# A nanobody against an ArnR1-like winged helix domain

The target was an ArnR1-like winged helix-turn-helix domain-containing protein from Archaeoglobus, possibly just one domain of it.

Target sequence: MAEMRRSKIEIMAEILQTCSGNGVNITKIVYRVNLNSKVAQDYINCLLKEGFIEPVTDGKRTKYRTTEKGREFIQKFSEIEEDLQALKNAVENSIF

Starting nanobody (VHH) sequence: QVQLVESGGGLVRTGGSLRLSCAASGSISYDTVFKWYRQAPGLQREWIATIFNGGVIVYASSVEGRFTGSRENEETVYLYLNNLEPEDTAVYYCEVELLFEDESYWGQGTQVTVSS

Co-folded model of the target and the binder:
Amino acid sequence: MAEMRRSKIEIMAEILQTCSGNGVNITKIVYRVNLNSKVAQDYINCLLKEGFIEPVTDGKRTKYRTTEKGREFIQKFSEIEEDLQALKNAVENSIF
Amino acid sequence: QVQLVESGGGLVRTGGSLRLSCAASGSISYDTVFKWYRQAPGLQREWIATIFNGGVIVYASSVEGRFTGSRENEETVYLYLNNLEPEDTAVYYCEVELLFEDESYWGQGTQVTVSS
């Protein structure tokens, strides 16, 4: 149960992944990242302030789109997670 | 139900400044985004600025550098209009978008008139 919980950084990465491309509204973020509305808004405000996502102003509904800074973070985070999984697998296969 | 009241419009000379305000009443929560628009006679309504609850503000290129938004709290935003020109003459509108309710509300507008 506790091992299956996402860290705050994992949640931020999921939001950044969700907002990749043309942008999405907050309802879609809540649904795809599985957050409550208050928590989602807190993460979105943080990501906006730090420049990882940006608002899209091309319509009547507010949407959020991952920036280049956000895409670079996702790439690096994904590489680290792959390395950690490989190390975990190596440990599990060890008789030591 | 949400009601919006814009204020602060008026008559000003070219180069002058005004502060517009938009105050929401009713059940407002943290999930609101305020937007400013203007409409000159015979023209389409023009988006000017979007003000997020977290403090991020986005401006249209036509007013960037001259207009400054701010957000006092969850219910009140301002738009500072500087270096006004006759072309800025319009009715200025405020909209509040309730992000999770997928609803928006508009004020009645406040007239800004810039004389030469």

The site comprised helical target residues (I26, T27, V30, S37, K38, Q41, D42, N45, L48, K49), strand residues P55 and Y64, and loop residues N25, K60, R61 and T62. The binder's CDR1 initially sat by target K38, its CDR2 against L48 and the strands, and its CDR3 across I26 and R61. Numbering runs sequentially along each chain, without an antibody scheme.

All structures and outcomes here were computed, and none was measured in an assay. Each variant was made by editing the running best, initially the starting nanobody, and was compared with it.

## CDR2 and the target's strands

The first variant combined F52->M and V58->A in CDR2. Honestly, it looked like a step backward in predicted binding. Binder F52 had rested against target L48, P55, T62 and Y64, and binder V58 against P55. Both edits trimmed nonpolar surface there, a possible cost, but the variant could not be placed reliably on the target.

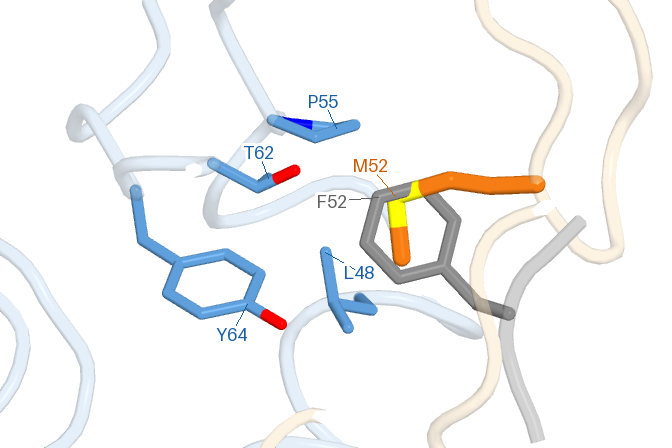
F52->M near target L48, P55, T62 and Y64, with the old side chain gray, the new one orange and target residues blue. Dashes in these pictures mark polar contacts in a single prediction; some don't hold up in repeat predictions, and the text doesn't count them.

If F52->Y were made alone, modelled binding would probably be compromised. Tyrosine kept the ring and added a hydroxyl, which may have been hard to accommodate among target L48, P55, T62 and Y64. No dependable pose emerged to check that inference.

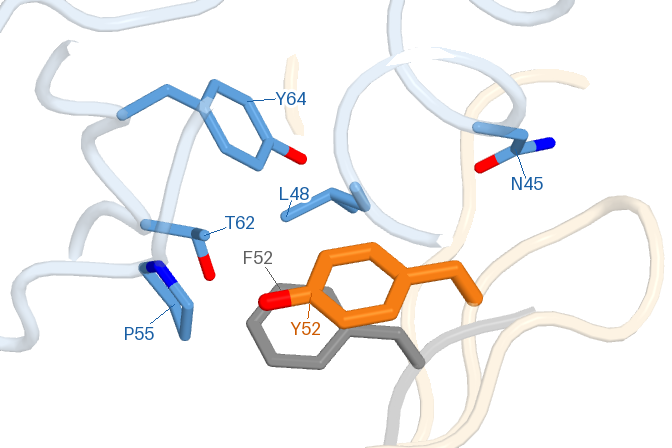
F52->Y beside target N45, L48, P55, T62 and Y64.

## CDR1 and CDR3 along the helices

With Y30->D in CDR1 and L99->F in CDR3, the predictions suggested the binder might well bind less avidly. Binder Y30 had leaned on target K38 and hydrogen-bonded to its backbone, while binder L99 touched target I26. Aspartate gave up the ring's reach and phenylalanine added bulk, but the uncertain pose left the cause open.

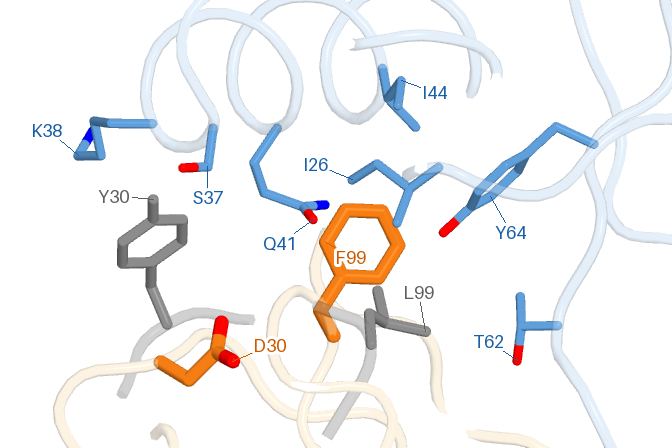
Y30->D and L99->F laid onto the earlier design's pose, near target I26, S37, K38 and Q41.

The next variant paired F100->M and S104->F in CDR3. It looked like an improvement in predicted binding. Binder M100 met target I26, V30 and S37 as phenylalanine had. Binder S104 had lacked a steady partner, whereas F104 lay against target K60 and R61, whose long carbon chains can support a ring. That added contact was a plausible source of the gain, though neither edit was isolated. Both entered the running best.

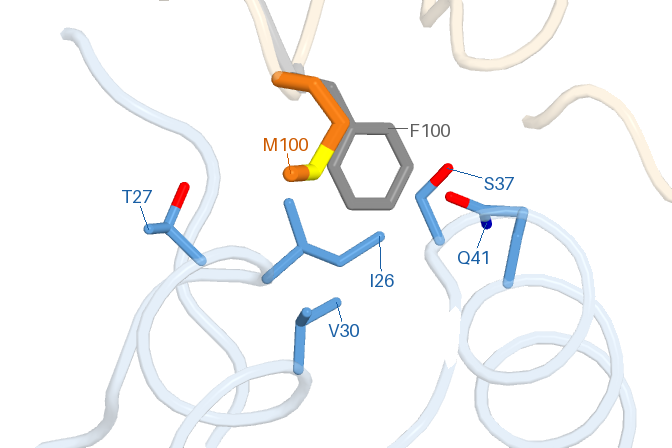
F100->M among target I26, T27, V30, S37 and Q41.

## Around target Q41 and N45

If N53->S were made in CDR2, predicted binding would probably be badly compromised. Binder N53 had only grazed target N45, and the serine variant had no settled pose. So faint a contact did not explain so large a loss, though the amide's reach may have mattered.

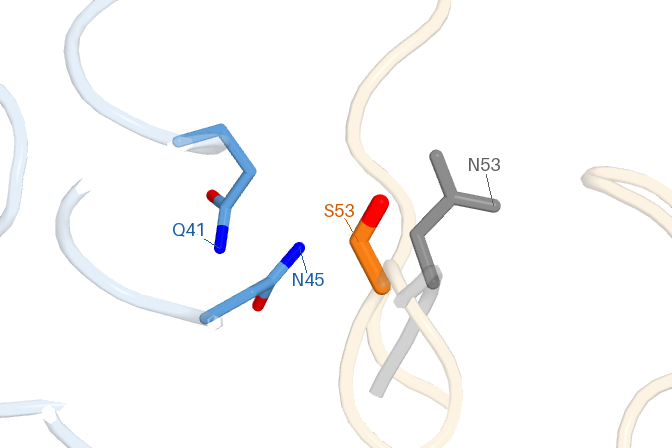
N53->S next to target Q41 and N45.

With D31->N in CDR1, the binder was predicted to bind far more avidly. Binder D31 had hydrogen-bonded to target S37. N31 kept that bond, added bonds to the S37 backbone and Q41, and nestled against I26 and S37. An amide can donate hydrogen bonds as well as accept them, which likely suited this polar spot. Elsewhere, binder N53 settled against target Q41 and N45, hydrogen-bonding to the latter, while binder V58 left target P55. This variant became the running best.

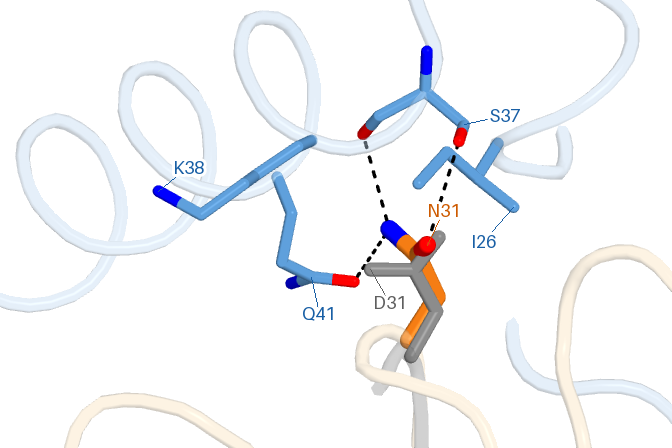
D31->N with target I26, S37, K38 and Q41.

Honestly, the G54->S variant in CDR2 looked like a long step backward in modelled binding. The backbone of binder G54 had hydrogen-bonded to target N45. Serine pressed against N45 and K49, its backbone bond moved to K49, and binder F52 lost target Y64. Even a small side chain seemed to displace the loop.

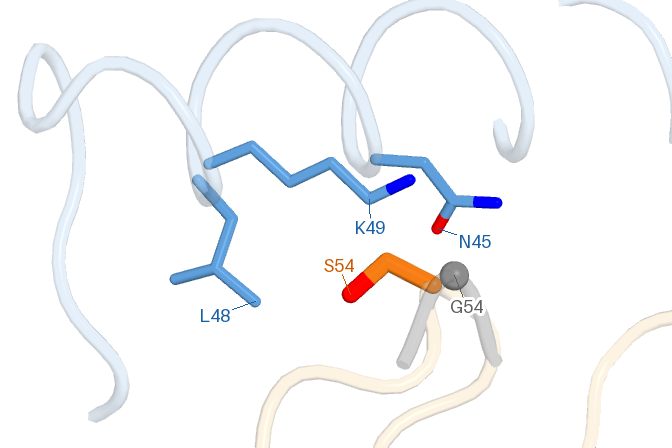
G54->S near target N45, L48 and K49.

## Across the three loops

If V56->W in CDR2 and M100->F in CDR3 were made together, computed binding would probably suffer greatly. Binder V56 had touched target L48 and K49, and binder M100 had touched I26, V30 and S37. The variant's position was unresolved. Phenylalanine had fitted at 100 in the starting design, making the bulky tryptophan the likelier, though unproven, cause.

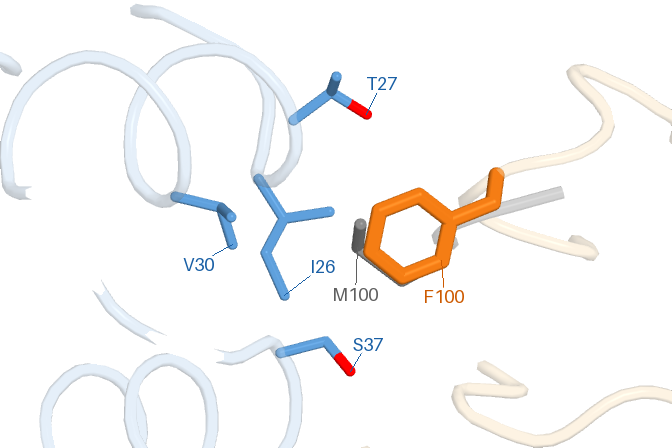
M100->F beside target I26, T27, V30 and S37.

With V33->E in CDR1 and F104->S in CDR3, the binder might well bind far less avidly, according to the predictions. Binder V33 had only brushed target T62 and Y64, so glutamate may have brought an unpaired charge to the interface. Serine removed the ring that had met target K60 and R61. No trustworthy pose was available to separate these explanations.

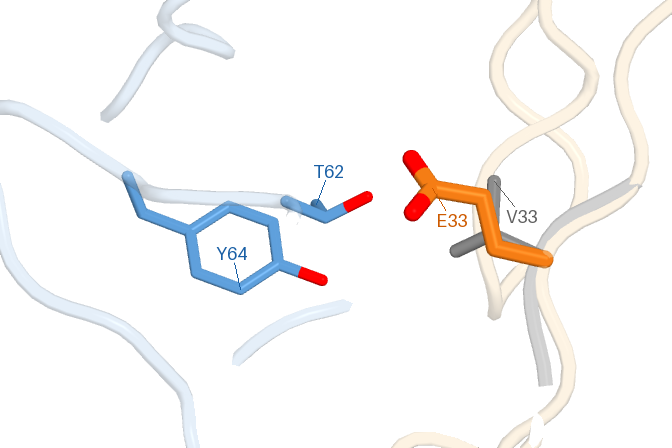
V33->E laid onto the earlier design's pose, by target T62 and Y64.

The G54->L variant looked like a major setback for predicted binding. Leucine touched target N45 but lacked glycine's backbone hydrogen bond, and neighboring binder N53 lost its hold on Q41 and N45. Binder F52 and V58 regained target T62 and P55, respectively, apparently without compensating. As with serine, a side chain seemed to disturb the loop's approach to the helix.

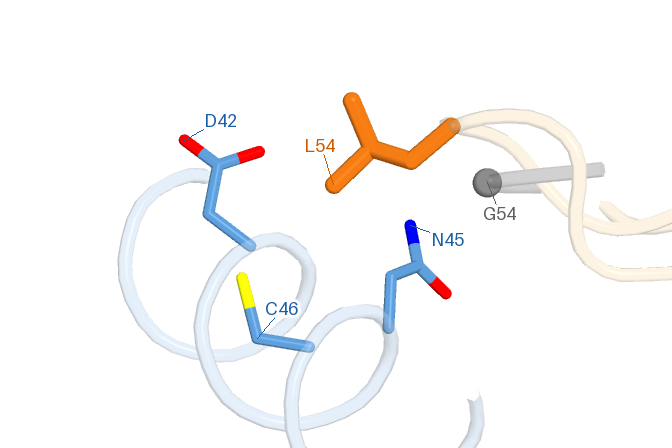
G54->L facing target D42, N45 and C46.

If F52->Q in CDR2 and D102->E in CDR3 were made, modelled binding would probably be improved. Binder F52 had lain against target L48, P55 and Y64. Glutamine kept L48, gave up P55 and hydrogen-bonded to Y64, suggesting that a slim, flexible polar group suited this spot. Binder E102 retained aspartate's contact and salt bridge with target R61. The credit could not be divided, and both edits joined the running best.

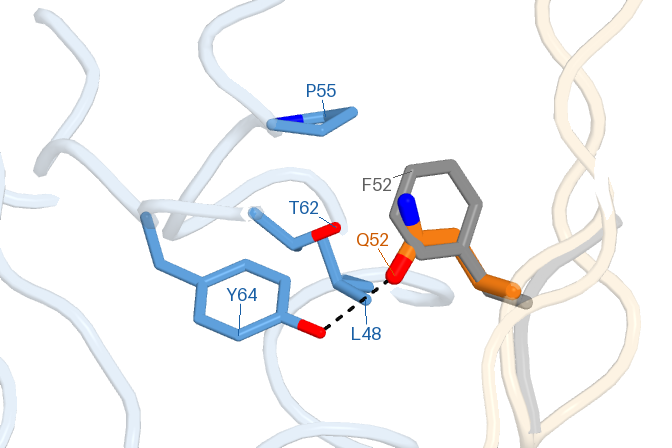
F52->Q among target L48, P55, T62 and Y64.

## The polar contacts and the K60–R61 loop

With N31->Y and F104->N, the binder was expected to bind far less avidly. Binder Y31 touched target S37, K38 and Q41 and bonded to the K38 backbone, but lost asparagine's bonds to S37 and Q41. Binder N104 scarcely reached target K60 and R61. Binder Y30 also lost its contact with target Q41 and its hydrogen bond to D42, while binder Q52 traded L48 for P55. A new bond from binder E102 to target N25 apparently could not offset all this.

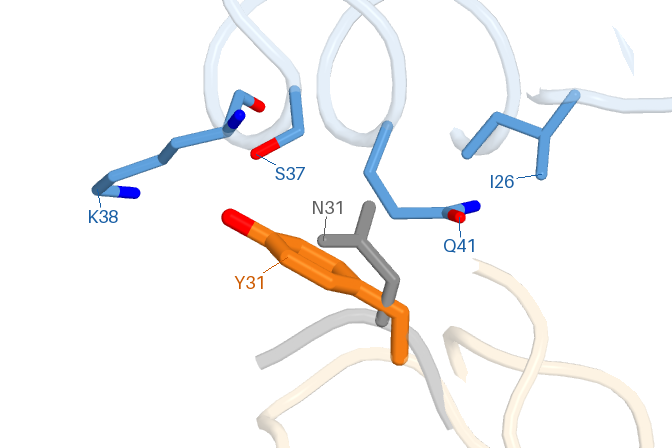
N31->Y near target I26, S37, K38 and Q41.

Honestly, the variant with G54->A and F104->I looked like a step backward in computed binding. Alanine touched target N45 without the backbone hydrogen bond, and isoleucine only skimmed target R61, suggesting that being nonpolar was not enough at 104. Binder E102 gained a bond to target T27, while binder N31 lost one to S37. Either edit could have been responsible.

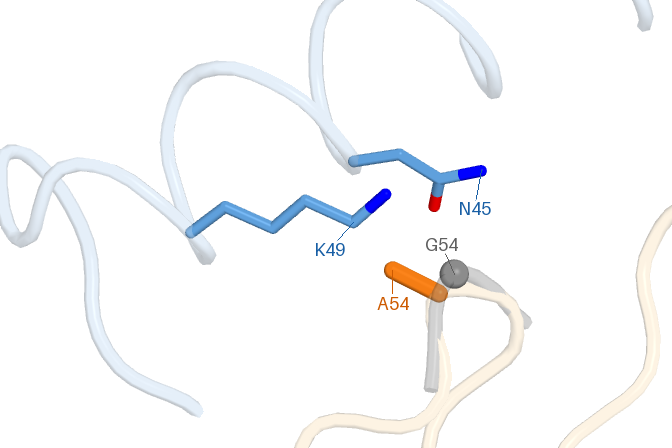
G54->A beside target N45 and K49.

If Y30->L and N31->V were made, predicted binding would probably be severely compromised. Binder Y30 had rested on target K38 and Q41 and bonded to D42, while binder N31 bonded to S37 and Q41. Neither replacement side chain can form hydrogen bonds, a plausible reason for the loss, although the pose was too uncertain to confirm it.

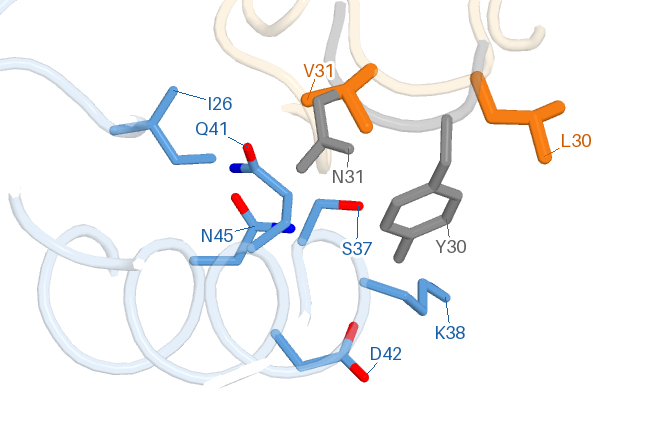
Y30->L and N31->V by target S37, K38, Q41 and D42.

With N53->L and E102->D, the modelled binder might well bind far less avidly. Binder L53 met target I44 instead of Q41 and N45, losing the hydrogen bond to N45. Binder Y30 lost its bond to target D42, and binder N31 loosened from S37. Target Q41 gained bonds to binder E74 and the N31 backbone, and binder Q52 reached target P55. Since D102 kept the salt bridge to target R61, leucine seemed the likelier cause.

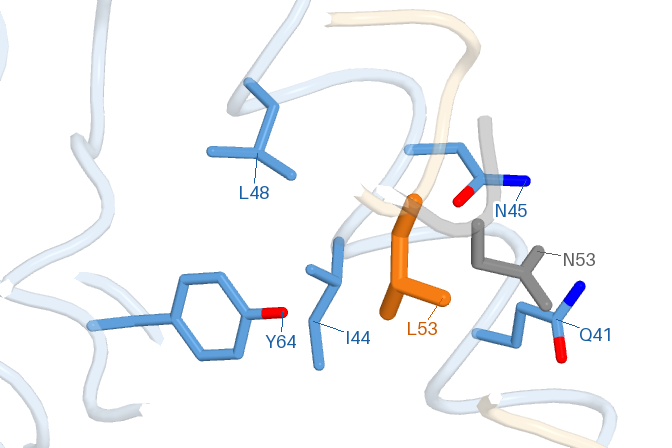
N53->L near target Q41, I44, N45 and L48.

The variant with Q52->L and F104->S looked like a decline in predicted binding. Binder L52 touched target L48 and P55 but could not hydrogen-bond to Y64. Binder S104 made only glancing contact with target R61, and binder L99 lost target T62. Both edits removed interactions, so neither could be singled out.

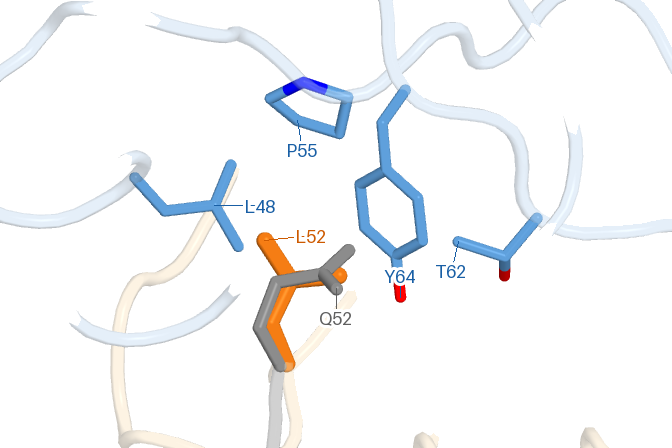
Q52->L among target L48, P55, T62 and Y64.

## What this target wants from a binder

The overall best carried D31->N, F52->Q, F100->M, D102->E and S104->F. It was predicted to bind far better than the start, with a confidently modelled interface.

Final sequence: QVQLVESGGGLVRTGGSLRLSCAASGSISYNTVFKWYRQAPGLQREWIATIQNGGVIVYASSVEGRFTGSRENEETVYLYLNNLEPEDTAVYYCEVELLMEEEFYWGQGTQVTVSS

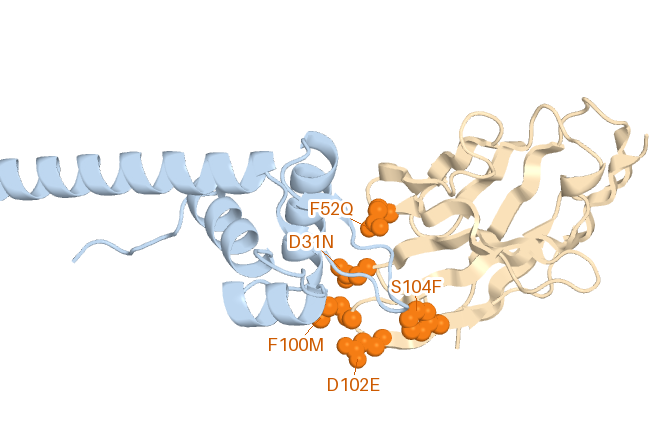
The final complex, with the target pale blue, the binder pale orange and side chains that differ from the start as orange spheres.

Along the target's polar helical face, the predictions favored hydrogen-bonding side chains: binder Y30 for target D42, N31 for S37 and Q41, and N53 for N45. Binder G54 added a backbone bond to N45. Single edits gave the clearest support for asparagine at 31 and 53 and glycine at 54.

Nearby, the favored design placed binder Q52 against target L48 and Y64, and compact V56 against L48 and K49. In CDR3, nonpolar L99 and M100 covered the patch around target I26. Binder E97 bonded to target T62, an acid at 102 paired with R61, and aromatic F104 lay on K60 and R61. Every replacement of F104 lost, though always alongside another edit.

The predictions argued against any side chain at 54, tyrosine at 52, and loss of the amides at 31 and 53. On weaker evidence from paired edits, they also disfavored losing the ring at 30 or 104, adding bulk at 56 or 99, and placing an acid at 33.